# Binder replacements against an ArsR/SmtB family transcription factor

The target was a metalloregulator ArsR/SmtB family transcription factor from Micrococcales.

Target sequence: MTRTLFPPETQAFLKALGSETRQSILFEFAAREALTVGEVAENCGIGQSTASEQLAIMHKGGLVTATRTGKRVHYRADPALMRAQMALLDDYLDRCCPPQPSSEAASQIEPNGTLSQNSVGSD

Starting minibinder sequence: QNSIKEILIEIFIILLRIAKQLKKNPSEETKKTIKELISILIFLKENLKGLDIDEAFKEFDKFLKEIQ

Predicted structure:
């Protein structure tokens, strides 16, 4: 089993932040509590299909939540979800401290293979 | 004054710390991840300009010089 740096939800979070357009959209929510797809498109000067696509990526990344009220879907930034991702990132930092044996102890097994084979659990 | 901006400041700081930590253990995966983090940090810096986090921005600029 190959090692990955981050779990899938953290990868989705970073991907959602990794676009100039998606950050522009995210900062619209700092100014306004909730926006529809059409309002995002208008405020950011992008097409409606593009706005929908970007909001879906942001939703999958845990930056926004969607609420359906009748026929409309309203998006809003979700500070609680962002803080949850920050906690996972902080936990990653704690595990990457030099006392983590994985990089050097794993040299005994394979320089680029699995380290302790979960002997420590480290998560 | 919105909690979103405060959170994004915290995200900037955490992501920079992670990029610095990943640099200590170079691999194909960490190099790729550092590039992704740098992109995020550049966008955040542009959108957070004018807020009181100049120390964090200076740290990021120094890190970029070290990476080339």
């Amino acid at each position: 089993m190959t090692r990955t740096l981050f779990p899938p939800e953290t990868q989705a979070f970073l991907k959602a932040l990794g676009s100039e357009t998606r950050q522009s959209i995210l900062f619209e929510f700092a100014a306004r509590e909730a926006l529809t797809v059409g309002e995002v498109a208008e405020n950011c000067g992008i097409g409606q299909s593009t706005a929908s696509e970007q909001l879906a990526i942001m939703h999958k990344g845990g930056l926004v939540t969607a609420t359906r009220t009748g026929k409309r879907v309203h998006y809003r930034a979700d500070p609680a979800l962002m803080r949850a991702q920050m906690a996972l990132l902080d936990d990653y930092l704690d595990r990457c401290c030099p006392p983590q044996p994985s990089s050097e102890a794993a040299s005994q097994i394979e320089p680029n293979g699995t380290l302790s084979q979960n002997s420590v659990g480290s998560d | 004054q919105n909690s979103i901006k405060e959170i994004l400041i915290e995200i900037f700081i955490i992501l920079l710390r992670i990029a610095k930590q990943l640099k200590k253990n170079p691999s194909e995966e960490t190099k790729k991840t550092i590039k992704e983090l740098i992109s995020i940090l550049i966008f955040l810096k542009e959108n957070l300009k004018g807020l009181d986090i100049d120390e964090a921005f200076k740290e990021f600029d120094k890190f970029l010089k070290e990476i080339q």

Every structure and binding outcome described here was computed, not measured.

## Round 1: I7V/L44F/N47Q

With I7V/L44F/N47Q, the binder was expected to bind less tightly, and the starting design remained the template. On binder helix 1, V7 kept isoleucine's contacts with target P79, M82 and R83. On helix 2, F44 shifted toward target L17 and F27, and both it and Q47 lost their predecessors' hydrogen bonds to target Q23. Losing that polar anchor may have outweighed the new aromatic packing.

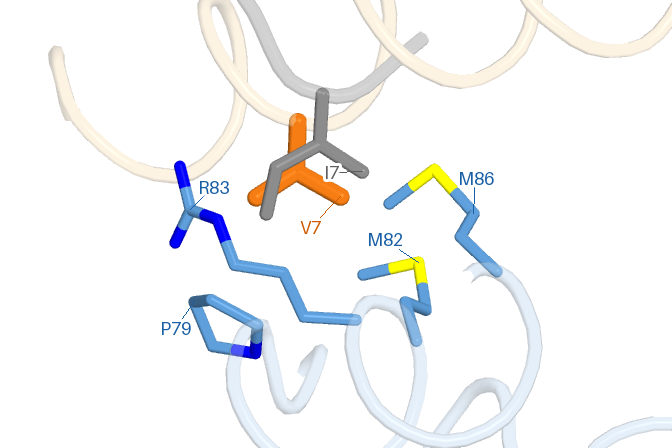
I7V beside target P79, M82, R83 and M86, with the old side chain gray, the new one orange and target residues blue. Here and below, any dashes link polar atoms that lie close in one sampled model; a bond that most other predictions lack is treated as absent in the text.

## Round 2: L8Y/R17F/T30V/N47M

The L8Y/R17F/T30V/N47M replacements severely compromised predicted affinity and were dropped. In the template, binder L8 lay against target L26 and F27, R17 met target L93, T30 grazed target L5, and N47 hydrogen-bonded to target Q23. The variant could not be placed reliably, so no new contacts were available to explain the loss.

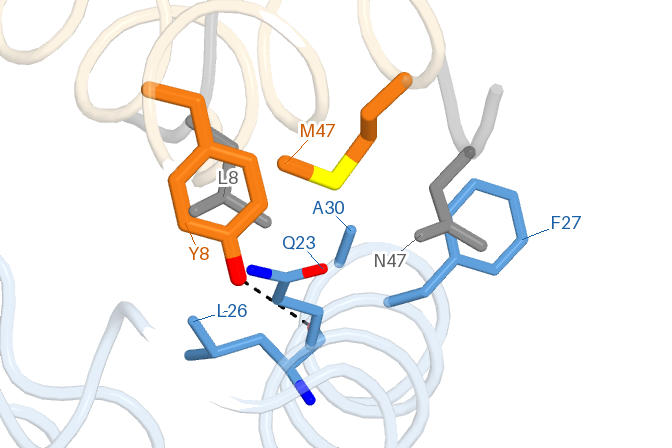
L8Y and N47M near target Q23, L26, F27 and A30.

## Round 3: L8K/E10D/L44A

When L8K/E10D/L44A was made, the binder was predicted to bind far worse, and the template stood. Binder K8 hydrogen-bonded to target Q23 but brought a charge beside the nonpolar L26 and F27. The shorter D10 lost glutamate's salt bridge to target R83, and A44 gave up most of leucine's contact with target Q23. The new hydrogen bonding evidently did not compensate.

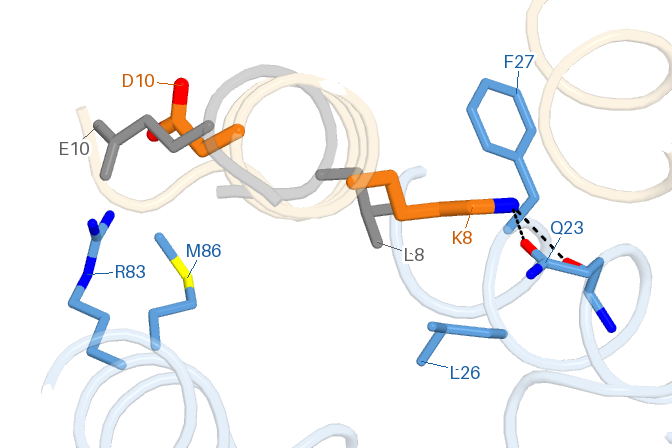
L8K and E10D with target Q23, L26, F27, R83 and M86.

## Round 4: I14T/N25Y/F43L

With I14T/N25Y/F43L in place, the modelled binder appeared to outbind the template, and it became the new one. In the loop after binder helix 1, N25 had made no lasting contact, whereas Y25 lay against target C97, P98 and P101 and hydrogen-bonded to the backbone of P98 and Q100. Nearby, binder Q21 gained a hydrogen bond to the target's C97 backbone, and R17 a salt bridge to target D90.

The smaller T14 kept target M86 but lost L89, while L43 kept target G18, S19 and E20 but lost Q23. Tyrosine suits a proline-rich loop, offering a flat ring and a hydroxyl for exposed backbone. It was the likeliest source of the gain, though it was not tested alone.

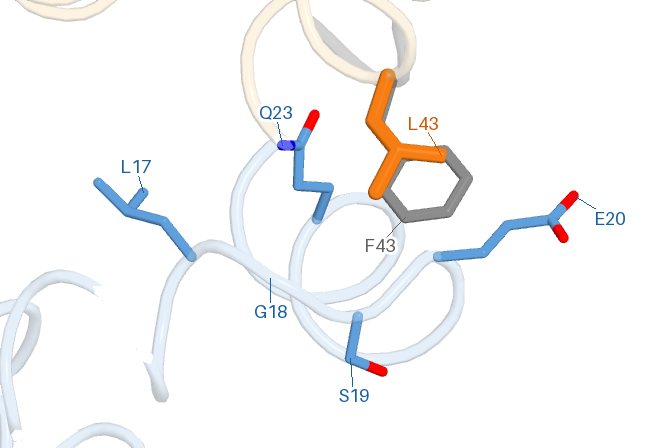
F43L beside target L17, G18, S19, E20 and Q23.

## Round 5: K5W/I7W/E29Y

Upon K5W/I7W/E29Y, the complex was predicted to form much less readily, and the set was discarded. Binder W5 added target F27 to its contact with A30, but W7 kept only target P79, losing M82 and R83. Y29 exchanged a salt bridge with target R3 for simple packing. Tryptophan may have been too bulky at position 7, since neighbouring binder I4 also lost target P79.

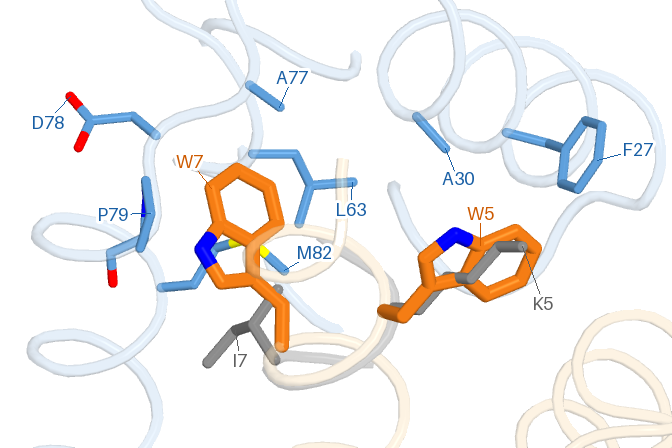
I7W and K5W among target residues including F27, A30, P79 and M82.

## Round 6: E10I/L44F/L48Y

With E10I/L44F/L48Y, predicted affinity decreased, leaving the template unchanged. Binder I10 touched target M86 but could not replace the salt bridge to R83. F44 added target L17 and this time retained the backbone hydrogen bond to target Q23, while Y48 gained a hydrogen bond to Q23's backbone. Binder L8 and N47 both lost target F27, suggesting that the larger rings displaced existing packing.

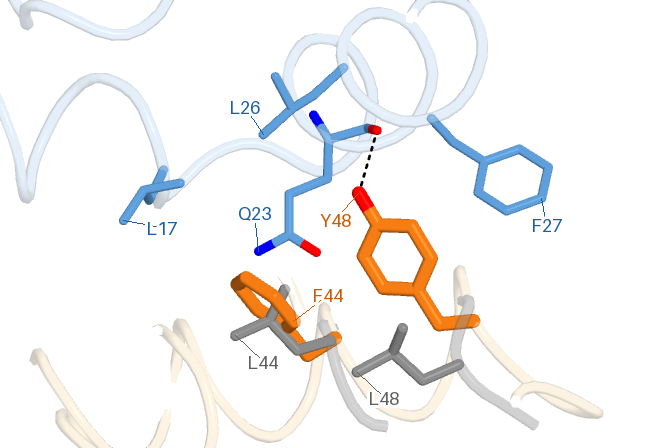
L44F and L48Y near target L17, Q23, L26 and F27.

## Round 7: Q21R/E36Q/N47K/D54E

With Q21R/E36Q/N47K/D54E, the binder was expected to bind more tightly, and all four replacements entered the template. Near the end of binder helix 1, R21 kept glutamine's contacts with target L93, P99 and the C97 backbone, added packing against C97 and P98, and formed a salt bridge with D94. Arginine's long chain and charged tip plausibly suited this mix of nonpolar surface and acid.

Binder K47 traded asparagine's hydrogen bond to target Q23 and contact with F27 for a hydrogen bond to S24, while resting against Q23. Q36 preserved the contacts with target Q11 and L14, and position 54, on binder helix 3, stayed outside the interface. The individual contributions were not separated.

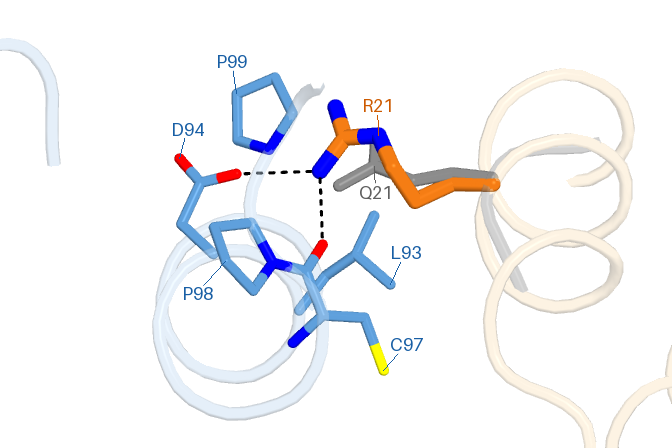
Q21R with target L93, D94, C97, P98 and P99.

## Round 8: L15R/R21Q/Q36E/I40A

The L15R/R21Q/Q36E/I40A replacements sharply reduced predicted affinity and were not kept. Binder Q21 lost the salt bridge to target D94, and E36 the hydrogen bond to target Q11. Because both residues had belonged to earlier templates, the other replacements were likely contributors to so large a drop. Binder R15 hydrogen-bonded to the target's F13 backbone but put a charge beside L14 and L17, just as A40 withdrew isoleucine's packing from those same leucines.

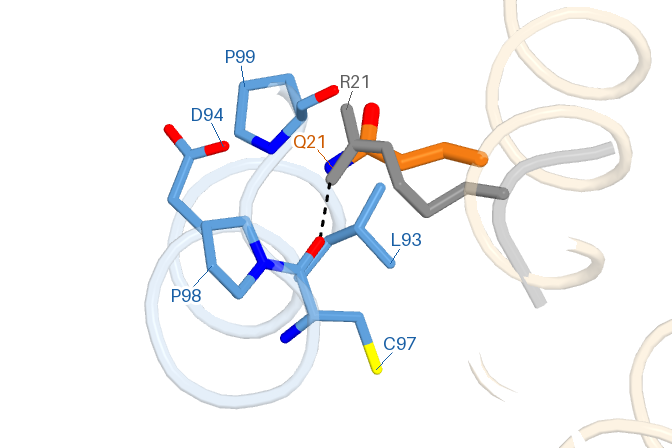
R21Q beside target L93, D94, C97, P98 and P99.

## Round 9: L15M/Q36E/I40S/L44I

When L15M/Q36E/I40S/L44I was made, the binder was predicted to bind far worse, so the template was retained. Binder M15 only brushed target L14 and L17, and E36 left target Q11 and L14. S40 and I44 kept their backbone hydrogen bonds to target Q23 but lost their side-chain packing. Those bonds apparently could not make up for leaving the target's leucines poorly covered.

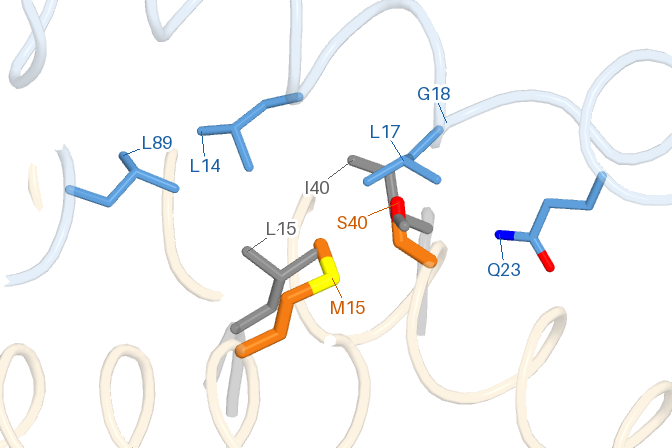
I40S and L15M near target L14, L17, G18, Q23 and L89.

## Round 10: Q1S/T33A/K62E

With Q1S/T33A/K62E in place, the modelled binder appeared roughly to match the template, which was kept. Binder S1 lost the contact with target A30, A33 held target L5 but released F6, and position 62 remained away from the target. The lost contacts seemed to be peripheral.

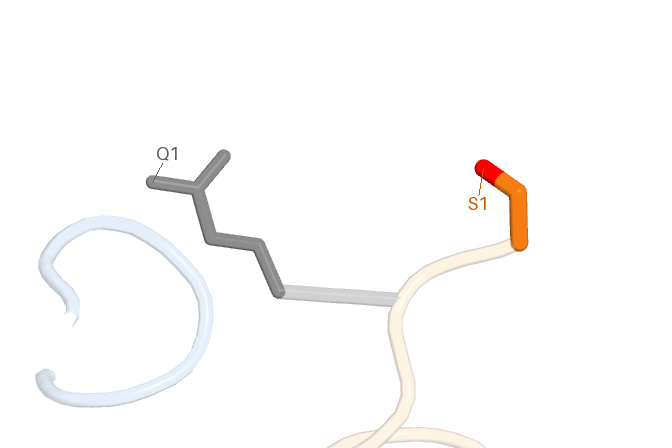
Q1S, with the old binder laid onto the new pose and no target residue close enough to be drawn.

## Round 11: Y25F/Q36R/L44I

Upon Y25F/Q36R/L44I, the complex was predicted to form less readily, and the set was dropped. Lacking the hydroxyl, binder F25 touched target C97 but lost both packing and hydrogen bonding to P98. Binder R21 and L22 also lost packing against target C97, suggesting that tyrosine helped hold the target's loop in place. R36 kept the hydrogen bond to target Q11 but left L14, and I44 again lost packing against target Q23.

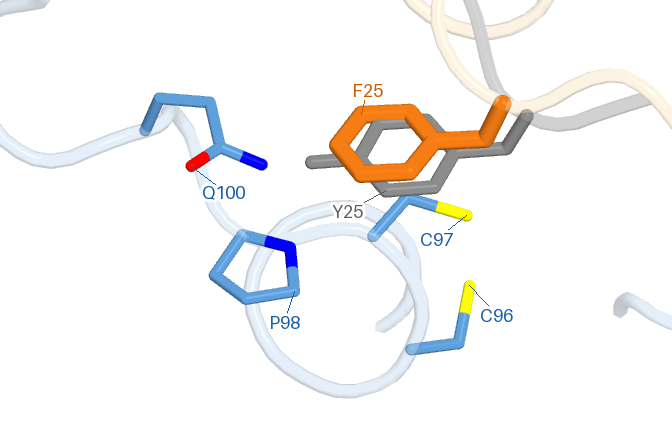
Y25F with target C96, C97, P98 and Q100.

## Round 12: I4R/R17N/L44V

With I4R/R17N/L44V, predicted affinity fell steeply, and the template stood. Binder I4 had nestled among target F29, A30, A77 and P79; R4 abandoned that packing to lie against F27 and hydrogen-bond to the F27 and F29 backbone. N17 lost the salt bridge to target D90, and V44 scarcely reached target Q23. Three separate parts of the interface were thus disturbed together.

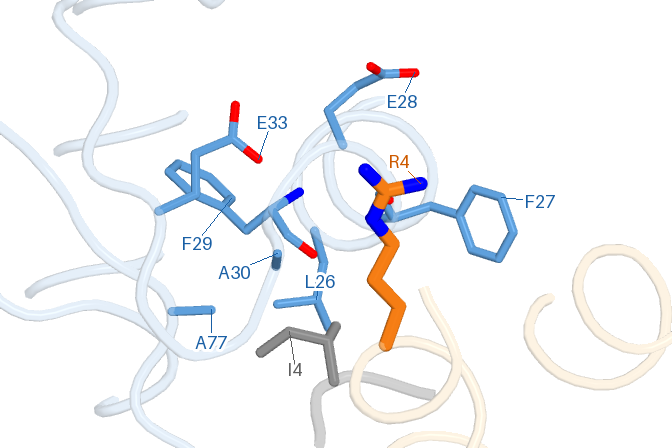
I4R near target residues including F27, F29, A30 and A77.

## Round 13: R17K/Y25F/T33F

With R17K/Y25F/T33F, the binder was expected to bind less tightly, and nothing was carried forward. Binder K17 kept the positive charge but not the salt bridge to target D90, hinting that arginine's reach or geometry mattered. F25 again lost target P98. F33 exchanged target L5 for L14 while keeping F6, and binder L22 and T30 also lost target L5.

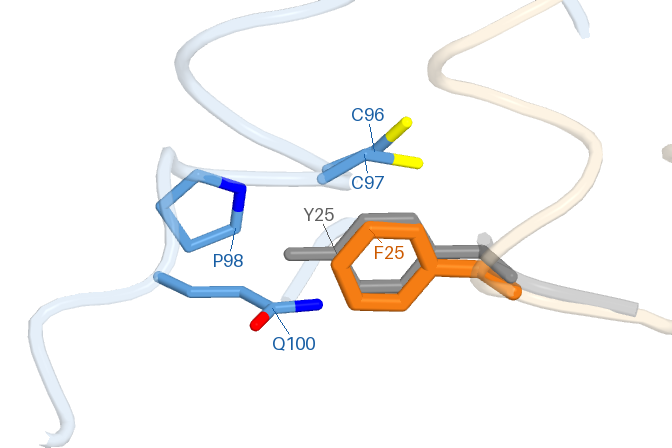
Y25F beside target C96, C97, P98 and Q100.

## Round 14: R17Y/Y25E/I40W/L43E

The R17Y/Y25E/I40W/L43E replacements severely compromised predicted affinity and were discarded. No dependable complex emerged, so any explanation was tentative. The set removed the binder side chains that had engaged target D90 and P98, introduced a large ring where I40 had met target L14 and L17, and put an acid where L43 had faced target E20.

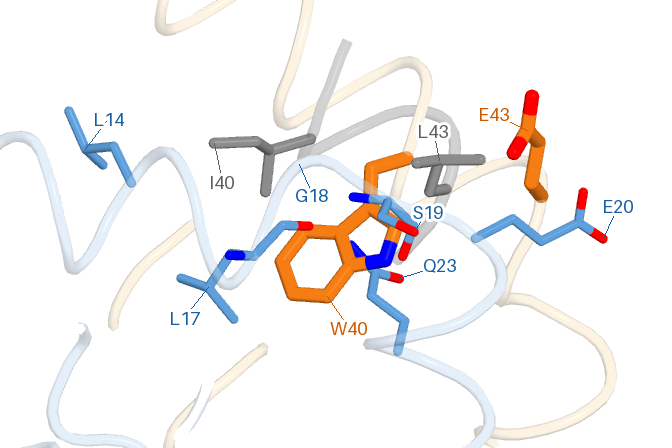
I40W and L43E laid onto the earlier design's pose, near target L14, L17, G18, S19, E20 and Q23.

## Round 15: Q1K/Y25L/E29D/T30S

When Q1K/Y25L/E29D/T30S was made, the binder was predicted to bind worse, and the template stayed. Binder L25 reached target C97 but not P98, and R21 lost packing against target C97 and P99. K1 left target A30, S30 left target L5, and D29 was as marginal as E29. The looser hold on the target's loop echoed Y25F and was a plausible cause.

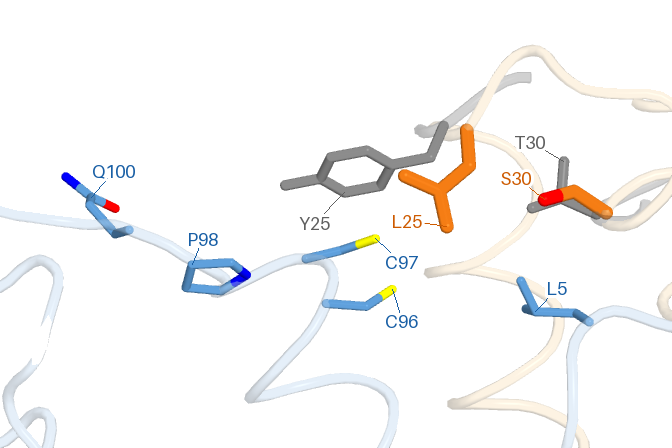
Y25L and T30S with target L5, C96, C97, P98 and Q100.

## Round 16: Q1R/L15T/T33W

With Q1R/L15T/T33W in place, the modelled binder appeared to underperform the template by a wide margin and was set aside. Binder W33 spread from target L5 and F6 onto Q11 and L14, apparently displacing binder Q36 from both. The smaller, polar T15 also lost target L14, and R1 only skimmed target A30. Tryptophan's wider footprint did not offset these losses.

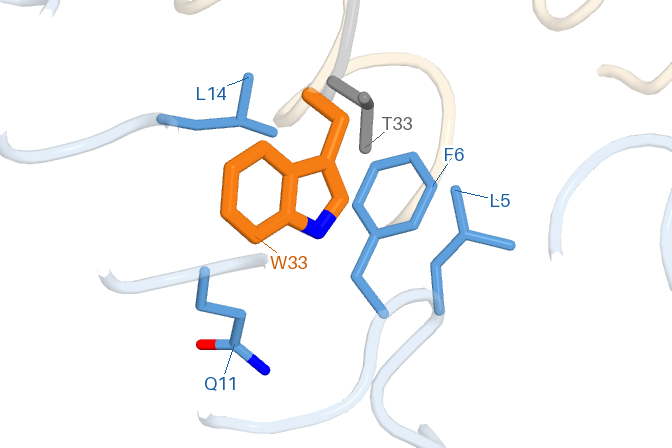
T33W among target L5, F6, Q11 and L14.

## Round 17: E10L/Y25P/L37F/L44Q

Upon E10L/Y25P/L37F/L44Q, the complex was predicted to form much less readily, and the template was unchanged. The variant's position was too uncertain to read contacts from. Binder L10 could not have preserved the salt bridge to target R83, nor P25 the hydrogen bond to target P98. F37 added bulk where leucine had met target L14, and Q44 replaced the leucine beside target Q23.

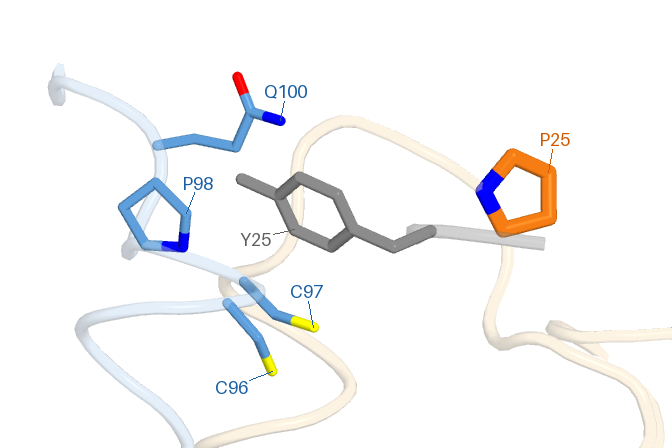
Y25P laid onto the earlier design's pose, beside target C96, C97, P98 and Q100.

## Round 18: R17V/L22F/Y25I/K47R

With R17V/L22F/Y25I/K47R, predicted affinity dropped sharply, and the set was not adopted. Binder F22 added target F6 to leucine's contacts with L5, L93 and C97. However, V17 lost the salt bridge to target D90, I25 lost target P98, and R47 touched target S24 without lysine's hydrogen bond. These polar losses probably outweighed the extra packing.

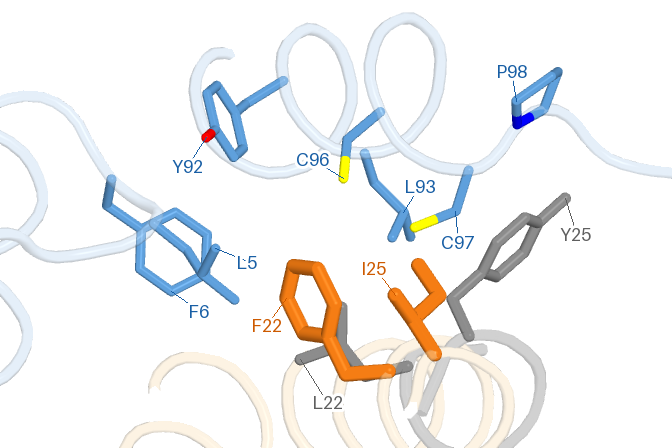
L22F and Y25I near target residues including L5, F6, L93, C97 and P98.

## Round 19: L8Y/L22F/I40F

With L8Y/L22F/I40F, the binder was expected to bind far less tightly, and the template was kept. Binder Y8 retained target L26 and F27 and hydrogen-bonded to the Q23 backbone, while F22 again added target F6. F40 shifted from target L14 toward G18, keeping L17 but losing its backbone hydrogen bond to Q23. Binder Q36 also lost target Q11 and L14, suggesting that the added rings disturbed the fit of helix 2.

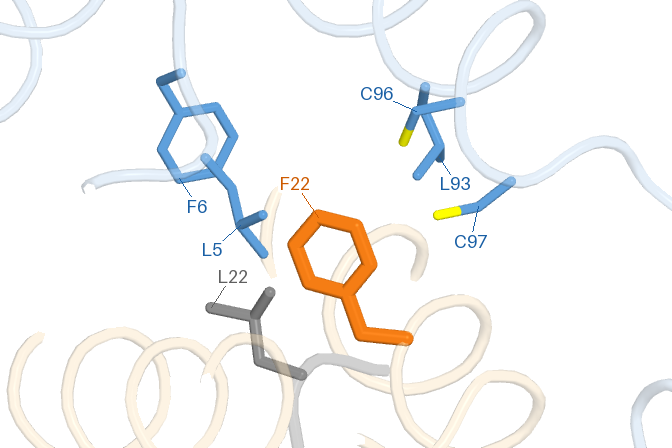
L22F with target L5, F6, L93, C96 and C97.

## The final design

The best design was the round 7 template, carrying I14T/Q21R/N25Y/E36Q/F43L/N47K/D54E. It was predicted to bind better than the starting design, with a confidently modelled interface.

Final sequence: QNSIKEILIEIFITLLRIAKRLKKYPSEETKKTIKQLISILILLKEKLKGLDIEEAFKEFDKFLKEIQ

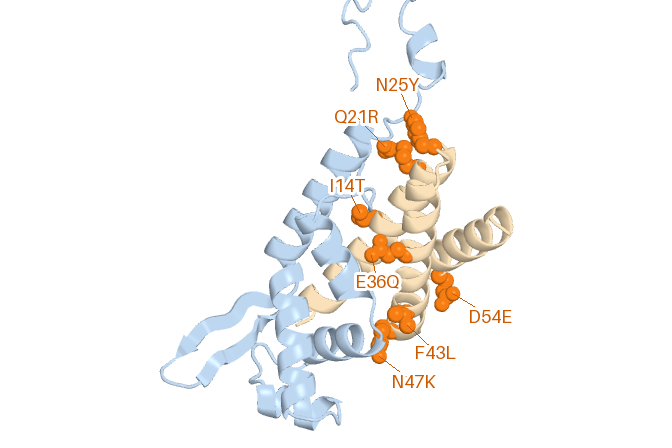
The whole final complex, with the target pale blue, the binder pale orange and side chains that differ from the start as orange spheres.

## What the target wanted

The predictions favored medium-sized aliphatic side chains on the target's nonpolar surfaces: binder I4 and I7 around target P79, L8 against target L26 and F27, and L15, L37 and I40 over target L14 and L17. They also favored leucine at binder position 44, beside target Q23. Every set that changed these positions fared worse, although replacements always came in groups, so individual preferences remained inferences.

Around that core, the predictions favored long charged side chains, with binder E10, R17 and R21 pairing with target R83, D90 and D94. Binder Q36 and K47 supplied hydrogen bonds to target Q11 and S24. At position 25, only tyrosine was seen both to cover target P98 and to hydrogen-bond to its backbone. Binder positions 1 and 62 tolerated change, and 33 accepted alanine.

The models argued against burying charge beside the target's leucines, shrinking binder residues 15, 40 or 44, disturbing the salt bridges, and adding aromatic bulk to an already packed interface. The more promising direction was to keep the core intact and reach uncovered surface such as the target's C97 to P99 loop.